# Mutating a nanobody against S-adenosylmethionine decarboxylase proenzyme

The target was S-adenosylmethionine decarboxylase proenzyme from Candidatus Hadarchaeia.

Target sequence: MFVMGIHVIAEFFGVEAGRISRVDTVQEILERVVLESGLHPVDSAFHQFEPHGVSGFFLLRESHLSVHTWPEHRYVALDIFSCGSEEPAFKALDLLIKGLQPKSVKKHVIWRGPLEKD

Starting nanobody, numbered sequentially along its chain: QVQLQESGGGLVQPGGSLRLSCAASGSSSSPVLMGWYRQPPGKQREWVATINVDGDPGYADSVKGRFAISRDNAKNTVYLQMNDLKPEDTAVYYCNAYYRGEESWGQGTQVTVSS

Backbone model:
Amino acid sequence: MFVMGIHVIAEFFGVEAGRISRVDTVQEILERVVLESGLHPVDSAFHQFEPHGVSGFFLLRESHLSVHTWPEHRYVALDIFSCGSEEPAFKALDLLIKGLQPKSVKKHVIWRGPLEKD
Amino acid sequence: QVQLQESGGGLVQPGGSLRLSCAASGSSSSPVLMGWYRQPPGKQREWVATINVDGDPGYADSVKGRFAISRDNAKNTVYLQMNDLKPEDTAVYYCNAYYRGEESWGQGTQVTVSS
């Protein structure tokens, strides 16, 4: 099977608003996630919405990690695209769950690459 | 797939205490988040408390100061110490865990607080 990457798309529900309202807090969590998951950051960008909410993005050697937060809905939309092995993407997802402590998670996994039928 | 087994439920008088336990099996490492949810009679399941693998807890407002969550990562077990129990705490209590992005639930244990 010719798989070039894995794309993990997740919905986090019931996240405490204080964890996801401000760039400083979200950025600290995501920086730890990237570091501890073994992903390699190239660049990042974060945008603060008013009165609250964050969009954040890491460009990685392995592709990317992004989050968008809605504190008023206690909700985070996120995705992790990792080229190569799947382990760093699932590790990053677990570390996000550890840091954000959602009440529930909805996950979808897409395998990316030039897949051919036999 | 993580399998969860609850224990410790029962009948208790108002003001009493119970300690719930939930053991996780089927994972090679500790689940990153474990917790307790409850379903009161005729109501929807509601969050009670969670604790991540680093020991950082979170509590619903209705149980703060009365309930304490803890975990033993060597045993992959989460505990809920329930003090000063009230009739409104009557519910089926479900254990929950996240491991590799997958959610697992126990079958539940009944807690009844009767006056």

All structures and outcomes described here were computed predictions, not experimental measurements.

## Design 1

Bearing the CDR3 mutation glutamate 102 to phenylalanine, the binder was predicted to bind far less strongly than the starting design. Glu102 had formed a salt bridge with target Lys107, which an uncharged ring cannot replace. The variant could not be placed reliably on the target.

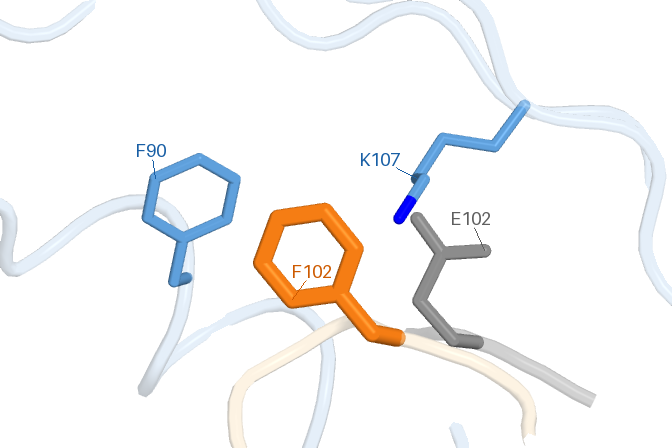
Glutamate 102 (gray) to phenylalanine (orange), with target Phe90 and Lys107 (blue). These views use one predicted model apiece and draw its polar contacts as dashes; the text goes by what most predictions agree on, which may be fewer bonds.

## Design 2

Mutating tyrosine 98 to phenylalanine and glycine 101 to asparagine, both in CDR3, brought a large predicted affinity loss. Tyr98 had rested against target Ile97 and Val105 and hydrogen-bonded to the Val105 backbone, while the Gly101 backbone had bonded to target Asp94. No dependable complex emerged, and the effects of the missing hydroxyl and the added side chain could not be separated.

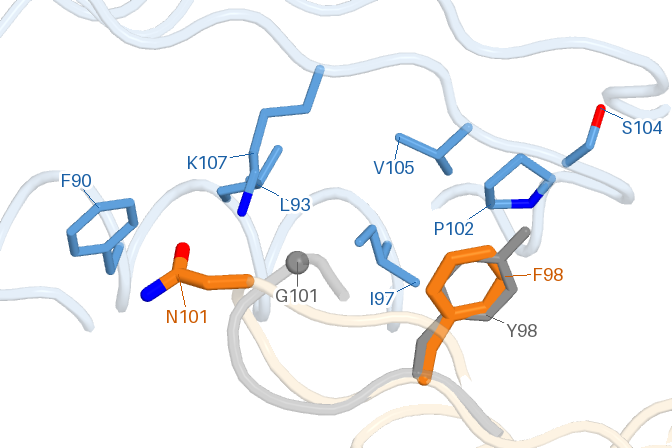
Tyrosine 98 to phenylalanine and glycine 101 to asparagine, overlaid on the earlier pose beside target Phe90, Ile97 and Val105.

## Design 3

In the glycine 58 to aspartate variant, predicted recognition of the target was greatly improved over the running best. This CDR2 glycine had only grazed target Gln101, whereas Asp58 formed salt bridges with target Arg19 and Lys103. Pairing with these positive side chains apparently outweighed repulsion from the target's nearby Glu16. The variant became the running best.

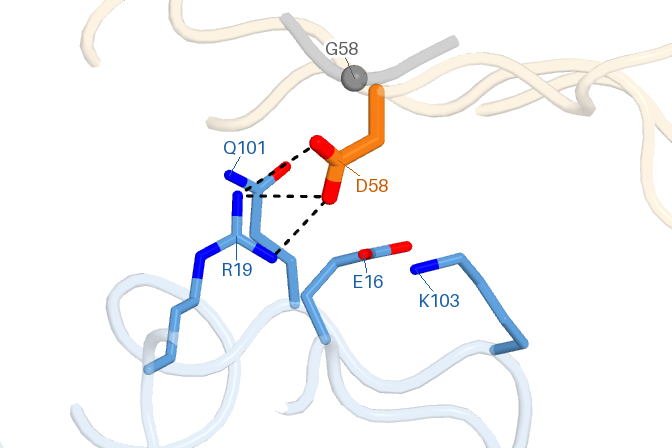
Glycine 58 to aspartate, with target Glu16, Arg19, Gln101 and Lys103.

## Design 4

Arginine 100 to tyrosine, in CDR3, left the nanobody an about equally good predicted binder and was not kept. A salt bridge with target Glu87 gave way to packing against target Phe90, perhaps an even trade, while the backbone hydrogen bond to target Asp94 survived.

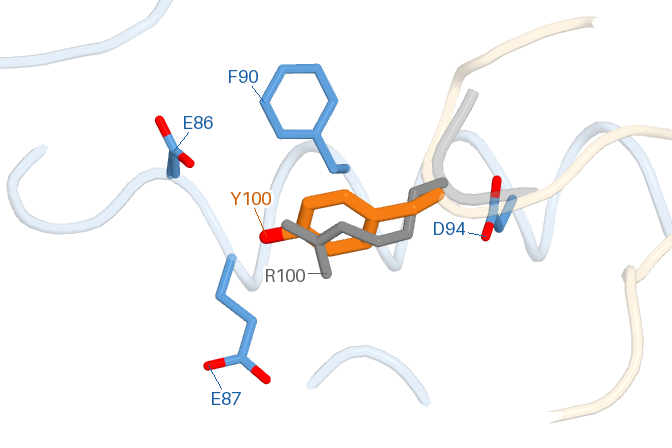
Arginine 100 to tyrosine, with target Glu87, Phe90 and Asp94.

## Design 5

With glutamate 102 mutated to leucine, the binder was expected to bind far less strongly than the running best. Leu102 scarcely reached target Lys107, the former salt-bridge partner. Both hydrophobic replacements had fared badly, suggesting that the negative charge mattered.

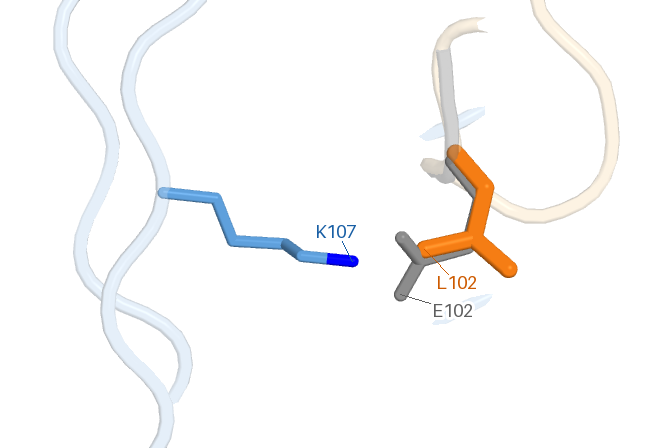
Glutamate 102 to leucine, with target Lys107.

## Design 6

Combining leucine 33 to tryptophan in CDR1 with aspartate 54 to alanine in CDR2 gave a large predicted affinity loss. Leu33 had packed against target Ile97 and Gln101, and Asp54 had formed a salt bridge with target Lys98. Crowding or the missing charge could have been responsible, but the modelled complex was too uncertain to tell.

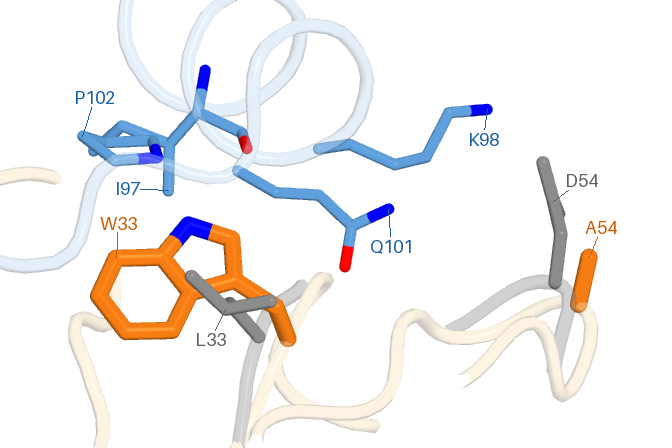
Leucine 33 to tryptophan and aspartate 54 to alanine, overlaid on the earlier pose beside target Ile97, Lys98 and Gln101.

## Design 7

In the asparagine 52 to arginine variant, modelled recognition was far poorer than in the running best. Asn52, in CDR2, had nestled against target Lys98 and Gln101 and hydrogen-bonded to the Lys98 backbone. A long, positive side chain may have fitted badly beside that lysine, though no reliable structure was obtained.

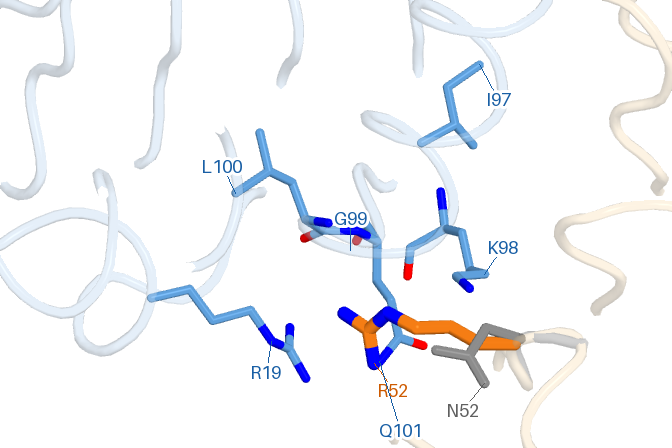
Asparagine 52 to arginine, overlaid on the earlier pose beside target Arg19, Lys98 and Gln101.

## Design 8

Valine 53 to glutamine, in CDR2, left predicted binding about the same and was not carried forward. Both side chains lay against target Lys98, suggesting that this contact tolerated polar and nonpolar residues alike.

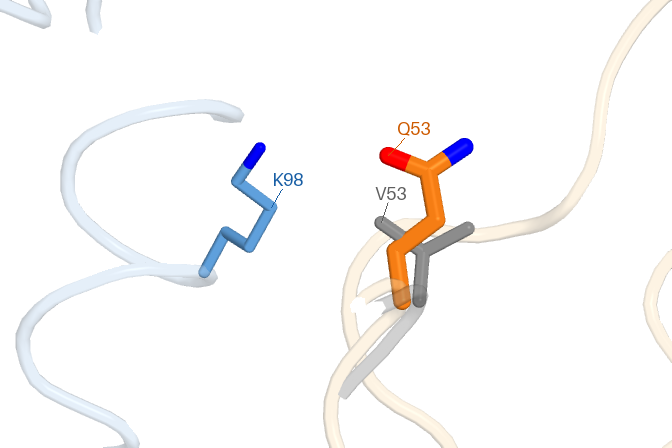
Valine 53 to glutamine, with target Lys98.

## Design 9

Bearing tyrosine 98 to threonine, the binder was predicted to bind far less strongly. Thr98 lost contact with target Val105 and only brushed target Ile97, probably because it was too short to span them. Elsewhere, binder Asp58 lost its salt bridge with target Lys103, and binder Gly101 its hydrogen bond to target Lys107. New contacts, including those of binder Arg100 with target Glu86 and Phe90, evidently did not compensate.

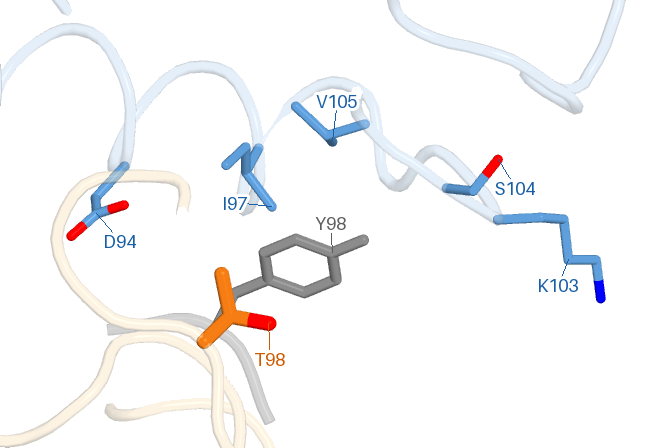
Tyrosine 98 to threonine, with target Ile97, Lys103 and Val105.

## Design 10

Pairing leucine 33 to tyrosine with glycine 101 to aspartate produced a large computed affinity loss. The ring may have crowded target Ile97 and Gln101, where leucine had fitted. Alternatively, the new carboxylate may have repelled target Asp94, a hydrogen-bond partner of the glycine backbone. Without a trustworthy complex, both remained conjectures.

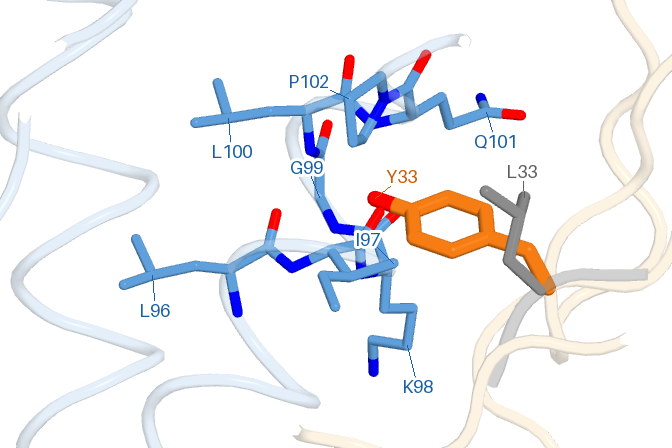
Leucine 33 to tyrosine, overlaid on the earlier pose beside target Ile97 and Gln101.

## Design 11

In the threonine 50 to valine variant, predicted recognition was improved over the running best. Thr50, in CDR2, had hardly met target Gln101, whereas Val50 packed against target Lys103. Replacing a hydroxyl with a methyl plausibly suited the lysine's hydrocarbon stem. Binder Asn52 and Asp58 also gained hydrogen bonds to target Gln101, and Asp58 settled against Lys103. This became the running best.

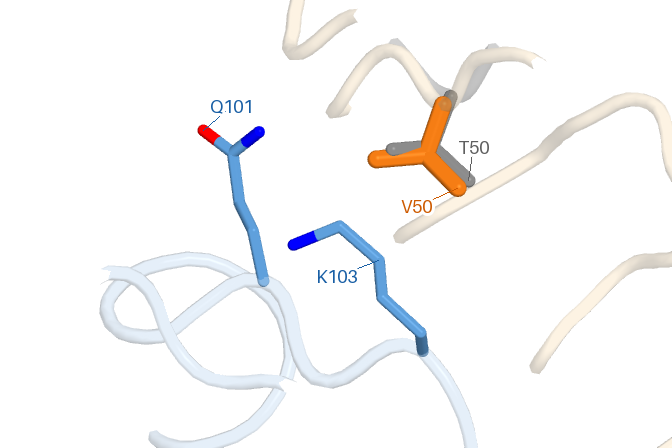
Threonine 50 to valine, with target Gln101 and Lys103.

## Design 12

Glycine 101 to alanine left the nanobody a comparable predicted binder, so the running best stood. Ala101 kept the backbone hydrogen bonds to target Asp94 and Lys107 and added packing against target Phe90 and Leu93. The contacts did not explain why this brought no clear gain.

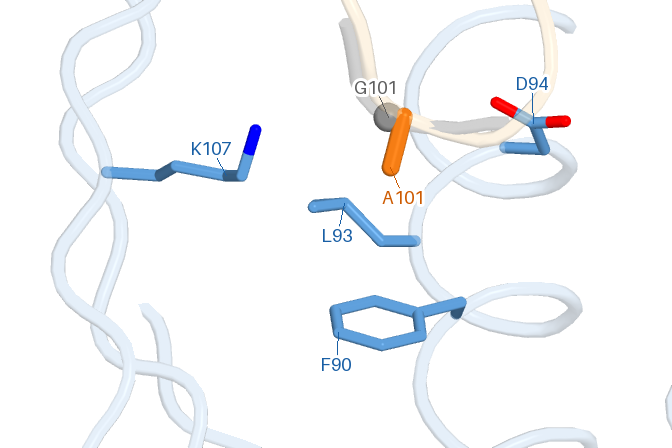
Glycine 101 to alanine, with target Phe90, Leu93, Asp94 and Lys107.

## Design 13

Bearing tyrosine 98 to tryptophan and glycine 101 to alanine, the binder was predicted to bind more strongly, and both mutations joined the running best. Trp98 still covered target Ile97 and Val105 but lacked tyrosine's hydrogen bond. Ala101 retained its backbone bonds and touched target Phe90, while binder Asp54 stopped packing against target Lys98. Since alanine alone had changed little, the larger ring probably supplied the gain, by itself or in concert with alanine.

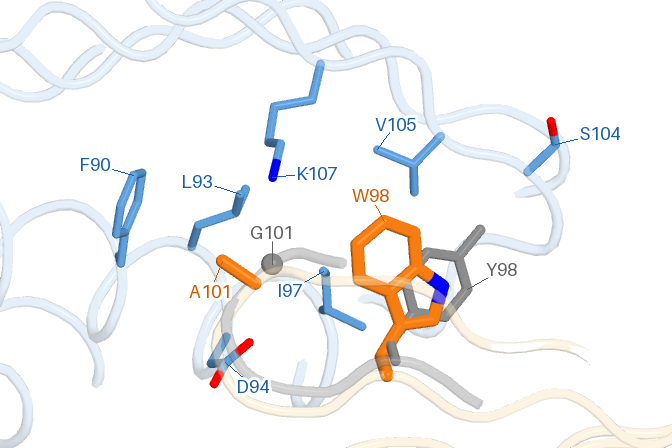
Tyrosine 98 to tryptophan and glycine 101 to alanine, with target Phe90, Ile97 and Val105.

## Design 14

Mutating aspartate 56 to glutamate in CDR2, along with tryptophan 98 to threonine, gave a large predicted affinity loss. Position 56 lost its backbone hydrogen bond to target Gln101, and Thr98 reached target Ile97 but not Val105. Binder Tyr37 and Asp58 also ceased packing against target Lys103. Design 9 made threonine a likely cause, although glutamate may have contributed.

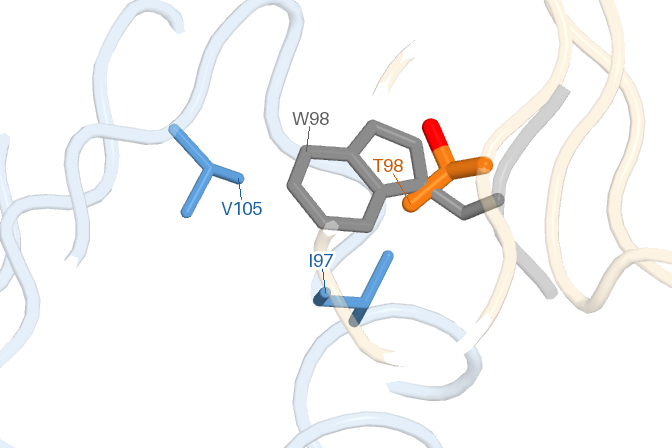
Tryptophan 98 to threonine, with target Ile97 and Val105.

## Design 15

In the variant combining asparagine 52 to leucine with tryptophan 98 to tyrosine, computed recognition was far poorer than in the running best. Leucine's side chain could not reproduce asparagine's hydrogen bonds to target Gln101 and the Lys98 backbone. Because tyrosine had served in earlier designs, leucine seemed the greater liability, but it was not tested alone and the binding geometry was uncertain.

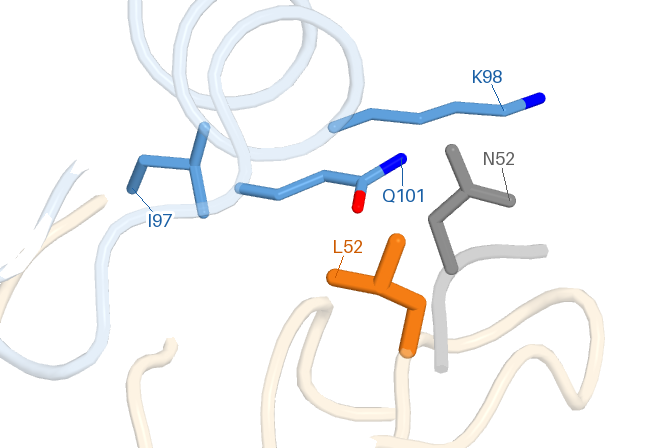
Asparagine 52 to leucine, with target Ile97, Lys98 and Gln101.

## Design 16

Leucine 33 to lysine left an about equally good predicted binder and was not adopted. Lys33 stayed against target Ile97 and exchanged packing on target Gln101 for a hydrogen bond to the backbone of target Pro102. Its flexible carbon chain presumably stood in for leucine.

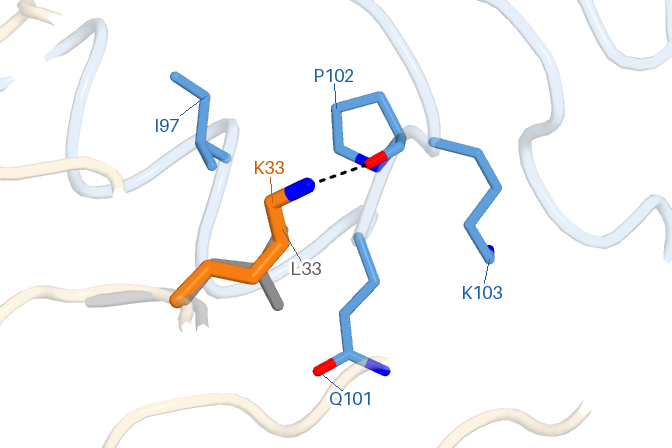
Leucine 33 to lysine, with target Ile97, Gln101 and Pro102.

## Design 17

Carrying valine 32 to leucine in CDR1 and aspartate 54 to leucine, the binder was expected to bind far less strongly. Val32 had sat against target Asp94 and Ile97, and Asp54 had paired with target Lys98. No credible arrangement was found. As in design 6, added bulk and lost charge were both possible causes.

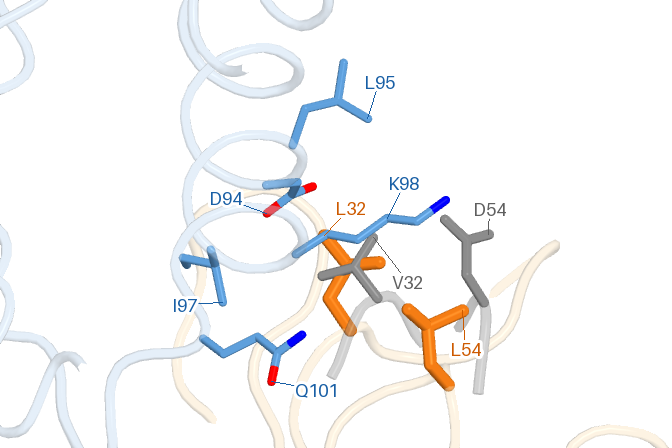
Valine 32 to leucine and aspartate 54 to leucine, with target Asp94, Ile97 and Lys98.

## Design 18

The aspartate 58 to glutamate variant showed roughly equal predicted affinity and did not replace the running best. Glu58 preserved the salt bridges with target Arg19 and Lys103 and the hydrogen bond to target Gln101, suggesting that charge mattered more here than length.

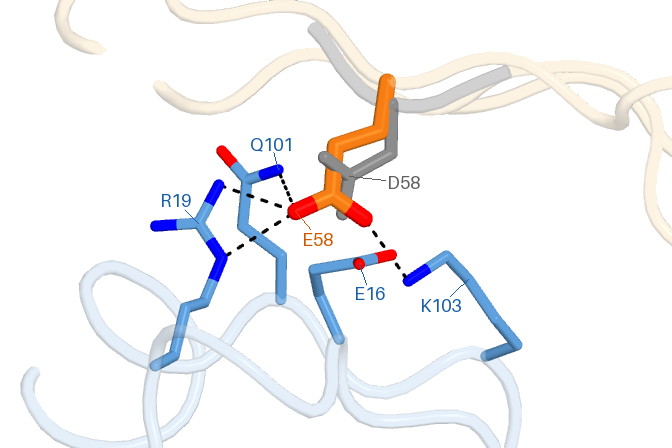
Aspartate 58 to glutamate, with target Glu16, Arg19, Gln101 and Lys103.

## What the predictions favored

Design 13 was the best overall, with far stronger predicted binding than the start. It carried threonine 50 to valine, glycine 58 to aspartate, tyrosine 98 to tryptophan and glycine 101 to alanine.

Final sequence: QVQLQESGGGLVQPGGSLRLSCAASGSSSSPVLMGWYRQPPGKQREWVAVINVDGDPDYADSVKGRFAISRDNAKNTVYLQMNDLKPEDTAVYYCNAWYRAEESWGQGTQVTVSS

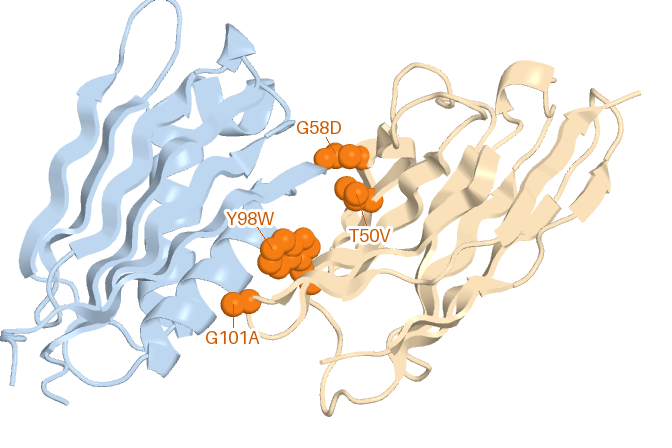
The final complex, with the target pale blue, the binder pale orange and the mutated side chains as orange spheres.

The predictions favored acidic binder residues facing the target's positive charges: aspartate or glutamate at 58 for Arg19 and Lys103, glutamate at 102 for Lys107 and, less certainly, aspartate at 54 for Lys98. They also favored a large aromatic at 98 across target Ile97 and Val105, and a hydrogen-bonding asparagine at 52. Valine was preferred at 50, where it joined framework Tyr37 and Trp47 around target Lys103.

Binder positions 53 and 100 each tolerated a different chemistry, 33 accepted leucine or lysine, and 101 accepted glycine or alanine. Extra bulk at 32, rings at 33, leucine at 52 and larger polar residues at 101 fared badly, but were tested only alongside other mutations. The clearest choices to avoid, by these predictions, were hydrophobic residues at 102, threonine at 98 and arginine at 52.